The target is methylated-DNA--protein-cysteine methyltransferase from Paenibacillaceae.

Target sequence: MTQTMPVSIRWAQIDVEPGPLLIAASPSGLCYVGSPGASYEELERGLKRAFPGGVALDNDEDAMAQYAAQVFAYLKGEQGEFTLSLDLMGTPFQRKVWQALLDIPYGQTSSYSEIAQRIGRPDAVRAVGTAIGANPVLIGIPCHRVIGKNGALTGYRGGLEMKRHLLELERRVPSNGEIR

Starting minibinder sequence: MSFEEAEKRLEEFRESVPEPGKIYVIFLRVVDEDGNEYLIIAVAWKNKKGERRLYYEIYLLRRHR

The predicted pose of the binder on its target:
Amino acid sequence: MTQTMPVSIRWAQIDVEPGPLLIAASPSGLCYVGSPGASYEELERGLKRAFPGGVALDNDEDAMAQYAAQVFAYLKGEQGEFTLSLDLMGTPFQRKVWQALLDIPYGQTSSYSEIAQRIGRPDAVRAVGTAIGANPVLIGIPCHRVIGKNGALTGYRGGLEMKRHLLELERRVPSNGEIR
Amino acid sequence: MSFEEAEKRLEEFRESVPEPGKIYVIFLRVVDEDGNEYLIIAVAWKNKKGERRLYYEIYLLRRHR
């Protein structure tokens, strides 16, 4: 059995409210944005799930600076779109779900059943919810845009307060990046 | 502020980074000589070699006239 080379991942910490975020990138792009206040151990677990052939982690703020700037810009409400590449590593089903999330326009929301329909699996709403919860790239893959039919915030890996904040931010700020 | 003032603020920001291991941010609103408004989003950090580093992006907020 041939052993694959581990993927080289650079990571850094950024300070945001309500707690610091860990962010990481592979050579193909941003591959991890953690929950506020999450530990390095959580980052390591998330990346090992995303890259089952193994990861080699390096704390490298030089490499992560441009990703950090865009996360800060988004969170400040100054930039509505993420222009950096994403590296979406997951099962074929997870990637279908995450791609459907990426298609939700800034400032809009979808239900879990709408996502299931969009990927051709209307019978798989529970599995869609699980895939949404497994999203390794908060903010970059906009899982915060999926809500319950009655407007209920049902879950978010970054916490419900963060989800509410992101939804309010997107309602207030146009996606074209203009600032009022 | 002017771009000249912003450049000075960015240098001060880079020099102020207290501890390695984090990336810090500031936001500067800048107006050019034609009255166009910009936002500078700047990040600064101290790398493993102890060098203070700065990276920023400039966004047009409002075109004047």

All structures and effects here are computed rather than measured, with each outcome drawn from a comparison of predicted interfaces.

## Round 1

What does L39S+W45G+E57K do to the starting binder, the first template?

Prediction: Affinity is much lower. The binder can no longer be placed reliably, so its new contacts are unknown. Its W45 lay against target E61, D62 and A65, and its L39 against target E78. Stripping away that surface is a plausible cause, though the charge reversal at binder position 57 may contribute.

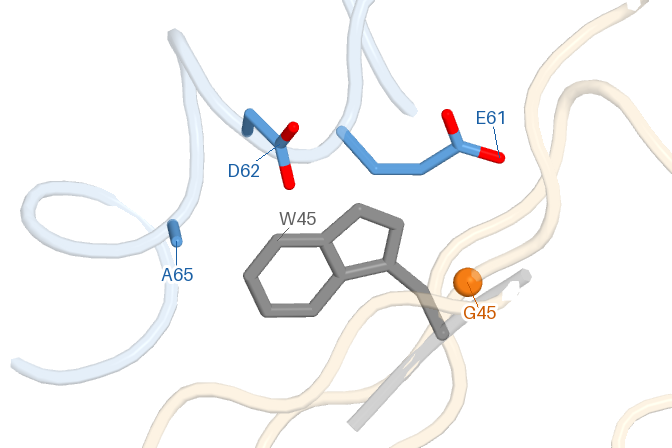
W45G beside target E61, D62 and A65, with the old side chain gray, the new residue orange and the target's residues blue. In every panel, a dashed line is a polar contact in that particular model; the description keeps to bonds found in a majority of the models.

## Round 2

How does the binder fare with I23F+F27S+W45Y?

Prediction: Affinity is about the same. On the binder's first strand, F23 reaches target F72 but loses the backbone hydrogen bond to target Q13, while S27 gives up packing against target F72 and K76. Binder Y45 keeps the tryptophan's contacts. Gains and losses may cancel, and the template stays.

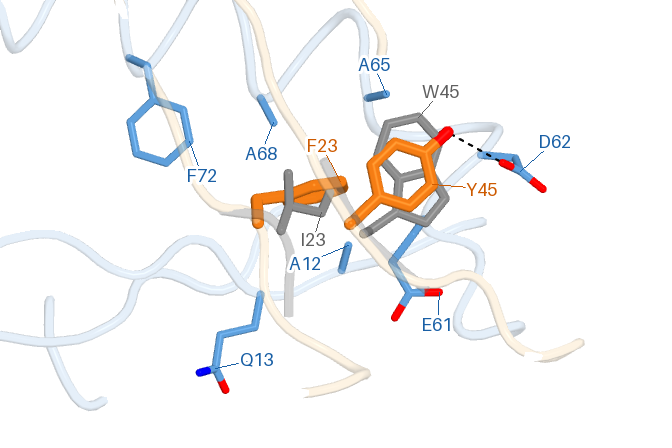
I23F+W45Y near target Q13, E61, D62 and F72.

## Round 3

What follows from K22R+L39Y+R53M?

Prediction: Affinity is higher, and this variant becomes the template. Binder R22 and M53 lose salt bridges to target D15 and D62, respectively, while Y39 still meets target E78. Elsewhere, binder Y24, V25 and F27 gain contacts with target D15, V16 and E78. A better-seated first strand may outweigh the lost charge pairs, but no single replacement can be credited.

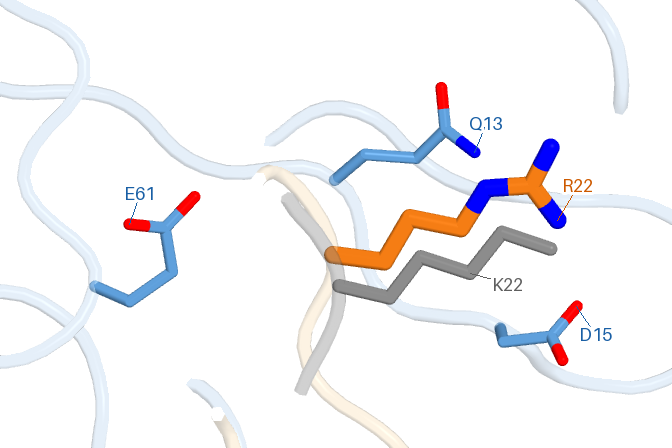
K22R beside target Q13, D15 and E61.

## Round 4

How does I23G affect the new template?

Prediction: It is expected to diminish binding sharply, and no dependable arrangement of the complex emerges. Binder I23 sat among target A12, E61, M64 and A68, with backbone hydrogen bonds to target Q13 and D15. Glycine probably leaves this largely nonpolar patch unfilled and loosens the strand.

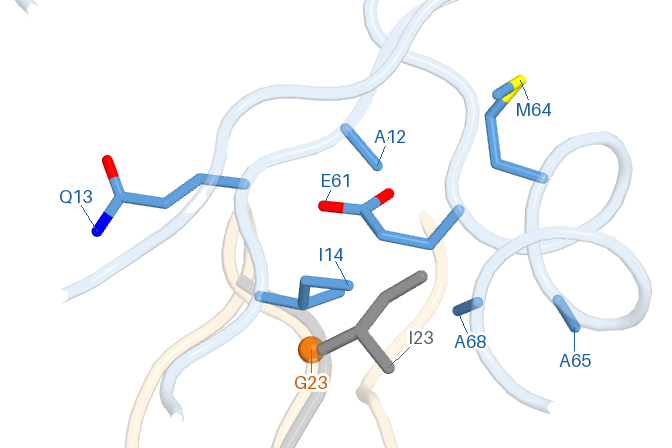
I23G among target A12, E61, M64 and A68.

## Round 5

What happens with S16K+I23F+W45Y?

Prediction: Affinity is lower. Position 16, in the binder's helix, has no lasting target contact either way, and binder Y45 preserves the tryptophan's contacts. Binder F23 adds target A65 and F72 but loses its backbone bonds to target Q13 and D15. The ring may disturb strand pairing, perhaps at greater cost than in round 2, whose template lacked the D15 bond.

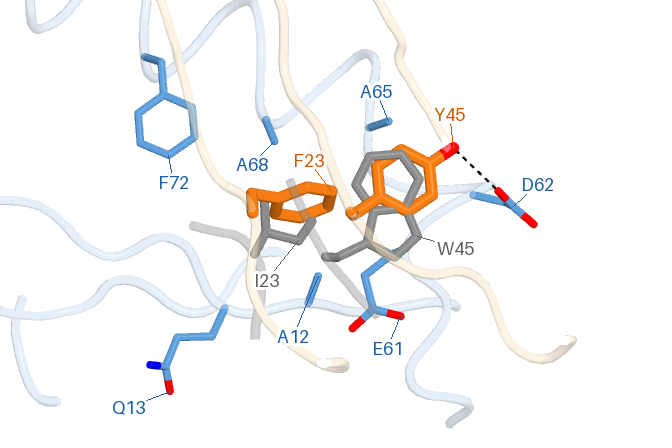
I23F+W45Y facing target Q13, D62, A65 and F72.

## Round 6

Where does Y39L+N47L leave the binder?

Prediction: Affinity falls far below the template's. On the binder's second strand, position 39 still meets target E78 and position 47 still only grazes target D62. These contacts explain little, but the packing that binder Y24, V25 and F27 gained in round 3 disappears, suggesting a shift of the first strand.

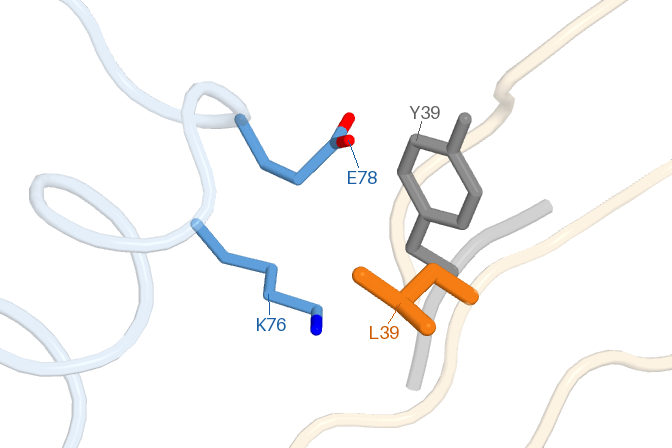
Y39L next to target K76 and E78.

## Round 7

What is the effect of F27Q+V43F?

Prediction: The pair is expected to diminish binding greatly. Binder Q27 merely brushes target K76, where phenylalanine covered target F72, K76 and E78. Binder F43 trades target A65 for F72, and binder I23 loses target M64 and A68. A bulky ring may push the target helix away, though the two replacements are not separated here.

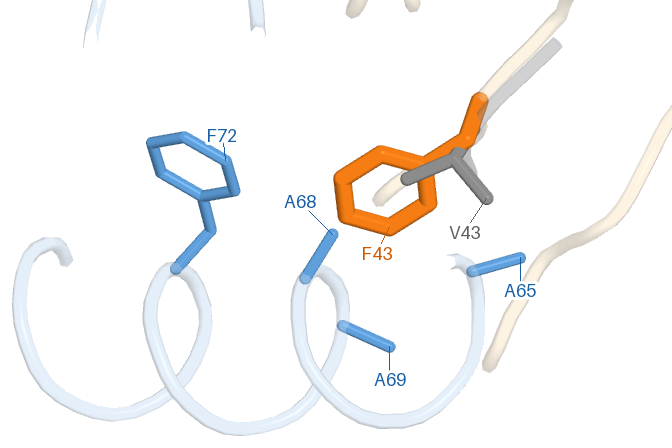
V43F against target A65, A68, A69 and F72.

## Round 8

How does Y55L+E57S, on the binder's third strand, compare with the template?

Prediction: Affinity is much lower. Binder L55 keeps target Q66 but exchanges A69 for A65, and binder S57 loses a faint contact with target Q70. Binder I41 also leaves target A69, so poorer coverage of this helix may be responsible.

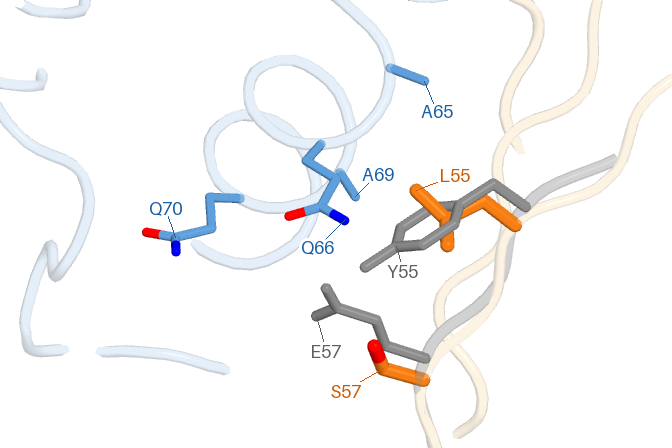
Y55L+E57S along target A65, Q66, A69 and Q70.

## Round 9

What does V43M do?

Prediction: Modelled affinity drops steeply. Binder M43 retains target A68 and A69 but loses A65, while binder I23 and I41 part from target M64 and A69, respectively. As with phenylalanine, the alanine-rich helix face seems to leave too little room for a side chain much larger than valine.

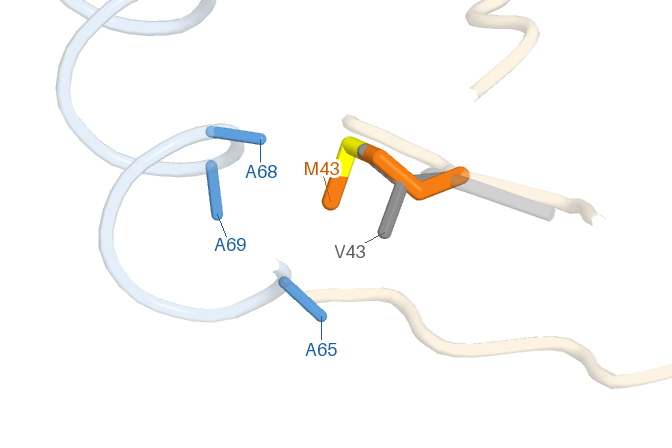
V43M opposite target A65, A68 and A69.

## Round 10

What comes of I23L?

Prediction: Affinity is lower. Binder L23 keeps the backbone hydrogen bonds but no longer reaches target A68, and binder V25 loses target V16. Leucine matches isoleucine in size, so the position of the branch probably matters to the fit.

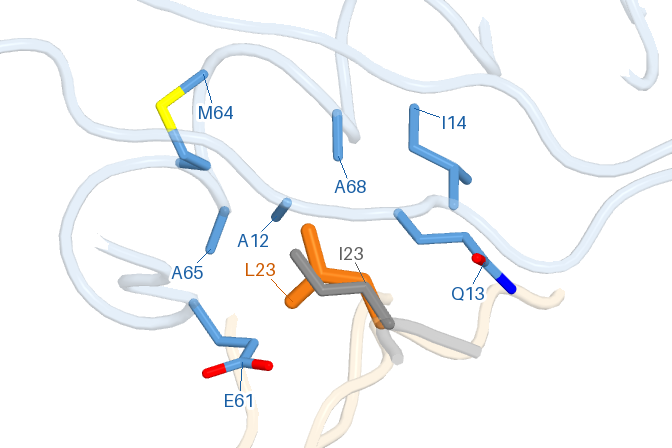
I23L among target A12, Q13, M64 and A68.

## Round 11

How does the template respond to E57N?

Prediction: Computed affinity is far lower. Binder position 57 only swaps a glancing contact with target Q70 for one with A69, which hardly explains the drop. The effect may be indirect, since binder I23 loses its backbone bond to target D15, and binder Y24 and V25 leave target D15 and V16.

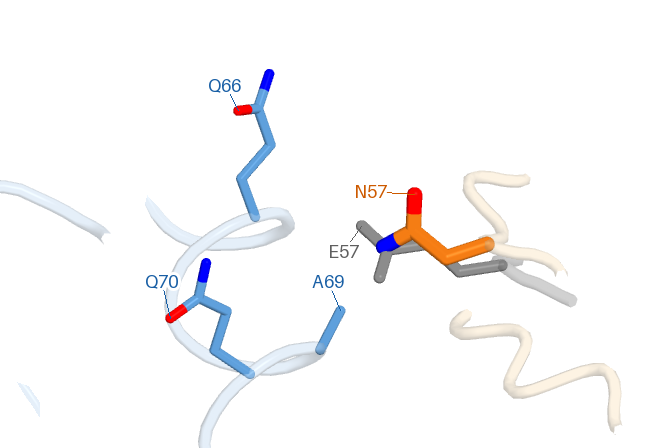
E57N near target Q66, A69 and Q70.

## Round 12

What changes with Y55N?

Prediction: This replacement is expected to diminish binding severely. The binder's tyrosine rested on target Q66 and A69, whereas the short, polar asparagine just skims target A65. Binder I41 and V43 also lose helix contacts. Together with round 8, this suggests that a broad ring suits the position.

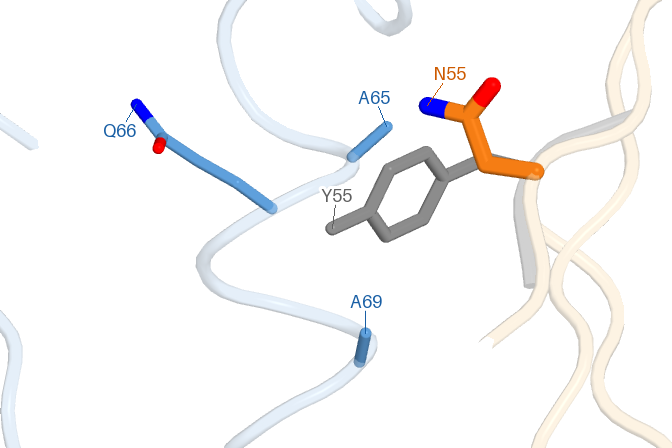
Y55N beside target A65, Q66 and A69.

## Round 13

How does K8E+I23L+Y39A turn out?

Prediction: Affinity is essentially unchanged, and the template stays. Binder position 8 makes no steady contact before or after, L23 again loses target A68, and A39 still touches target E78. Since I23L alone lowers predicted affinity, the other replacements apparently compensate, and binder position 39 seems not to need a ring.

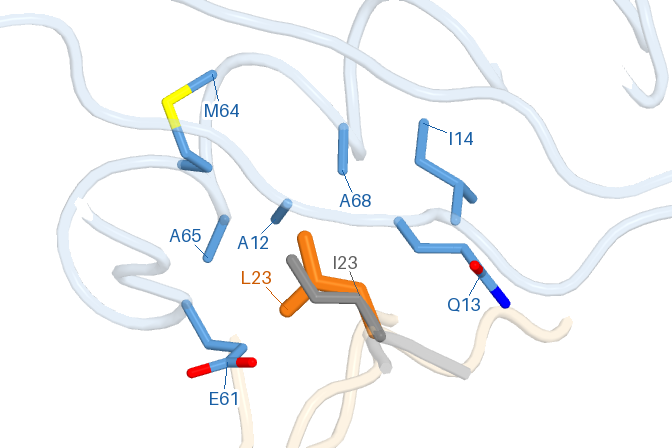
I23L with target A12, I14, M64 and A68.

## Round 14

What is the result of F27Y?

Prediction: It is expected to boost binding, and Y27 enters the template. The binder's ring keeps its contacts with target F72, K76 and E78 and adds a hydrogen bond to E78. Offering a hydroxyl to this acidic loop residue is the likely benefit.

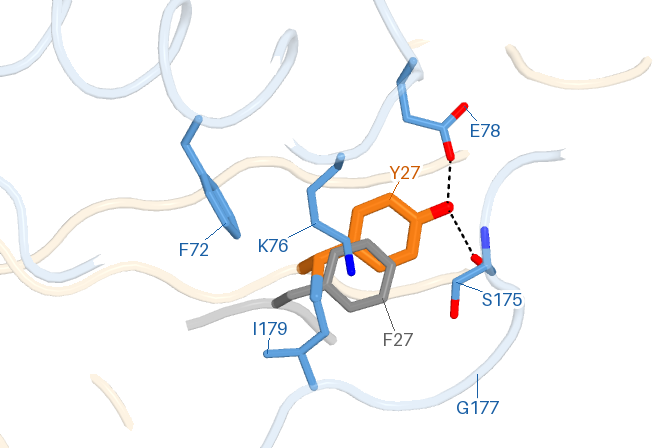
F27Y near target F72, K76 and E78.

## Round 15

What does Y27S+Y39A do to this template?

Prediction: Affinity is higher, and both replacements are carried forward. Binder S27 stops packing against target K76 and E78, yet still touches F72 and hydrogen-bonds to E78. Binder A39 keeps contact with target E78 but loses a bond to its backbone. Removing both rings may let that glutamate settle closer, as it gains a salt bridge with binder R29 and packing with binder I41.

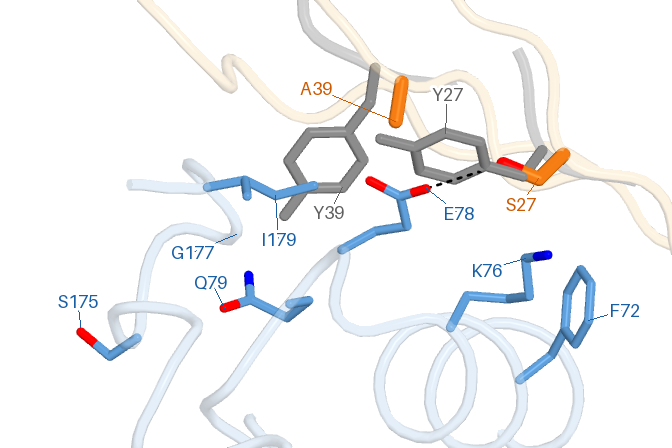
Y27S+Y39A around target F72, K76, E78 and Q79.

## Round 16

How does R22K+V25P+I41V compare?

Prediction: Affinity holds about level, so the template is retained. Binder K22 touches target Q13 in place of the arginine's salt bridge to target D15, which is present in this template. Binder P25 adds target I14, while the shorter V41 loses target F72 and E78. These changes may be minor or may offset each other.

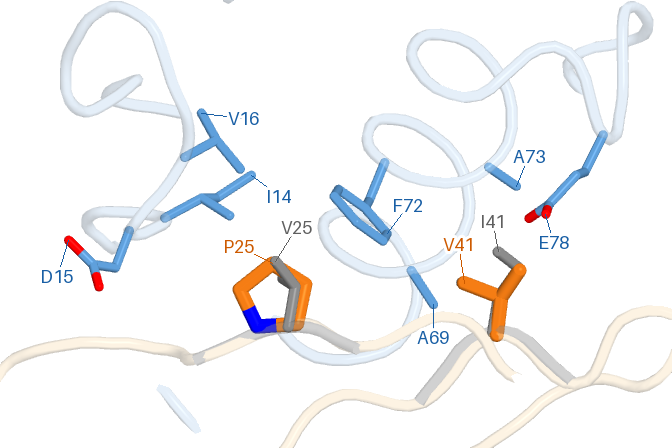
I41V+V25P near target I14, V16, A69, F72 and A73.

## Round 17

What follows from I41A+W45K?

Prediction: Affinity is much lower. Binder A41 keeps only target A73, losing A69, F72 and E78. Binder K45 forms a salt bridge with target D62 but uncovers target A65. The new charge pair apparently cannot make up for the lost nonpolar packing, though either replacement could dominate.

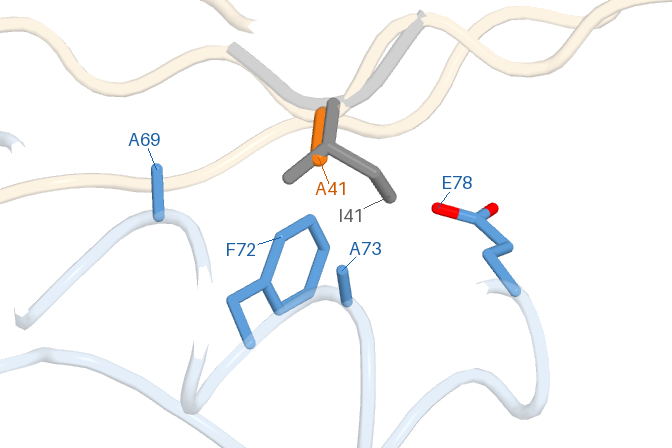
I41A facing target A69, F72, A73 and E78.

## Round 18

What does V25P do by itself?

Prediction: Affinity is about the same, and the template stands. Binder P25 keeps target V16 and F72 and adds I14, while binder S27 loses target F72. Proline often disrupts strands, but here its nonpolar ring seems to serve much as valine does.

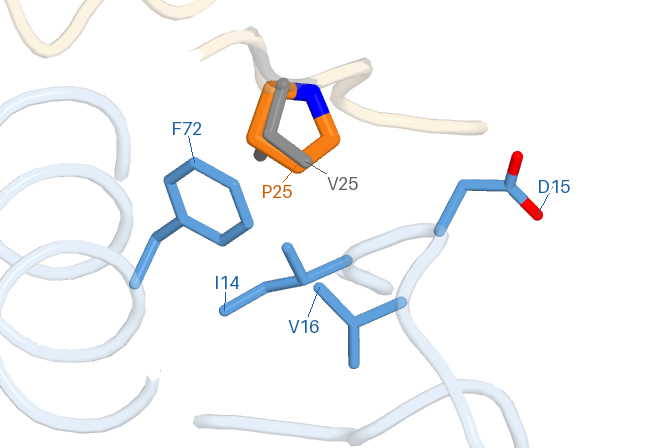
V25P beside target I14, D15, V16 and F72.

## What the target wants

The best design overall comes from round 15. It carries K22R+F27S+L39A+R53M relative to the start, and its predicted affinity is much higher.

Final sequence: MSFEEAEKRLEEFRESVPEPGRIYVISLRVVDEDGNEYAIIAVAWKNKKGERMLYYEIYLLRRHR

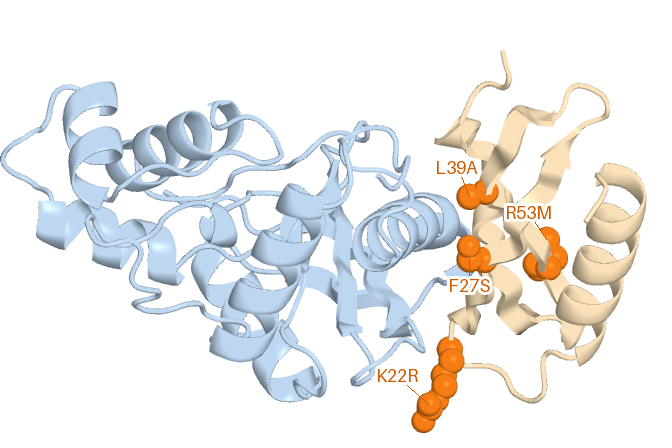
The whole final complex, with the target pale blue, the binder pale orange and the side chains that differ from the start as orange spheres.

The predictions favor a binder sheet that pairs with the backbone of target Q13 and D15 and covers the target's alanine-rich helix. On the binder, they favor branched, nonpolar I23 at the paired strand, compact V43 and aliphatic I41 over the helix, and aromatic rings at 45 and 55. Binder position 25 accepts valine or proline. Near target E78, they favor a hydrogen-bond donor at binder position 27, with the small S27 and A39 together apparently giving binder R29 access to the glutamate.

On the binder, the predictions argue against glycine or a lone leucine replacement at 23, more bulk at 43, and asparagine at 55 or 57, even though E57 makes little direct contact. Combinations that remove the ring at 45 are also predicted to diminish binding greatly.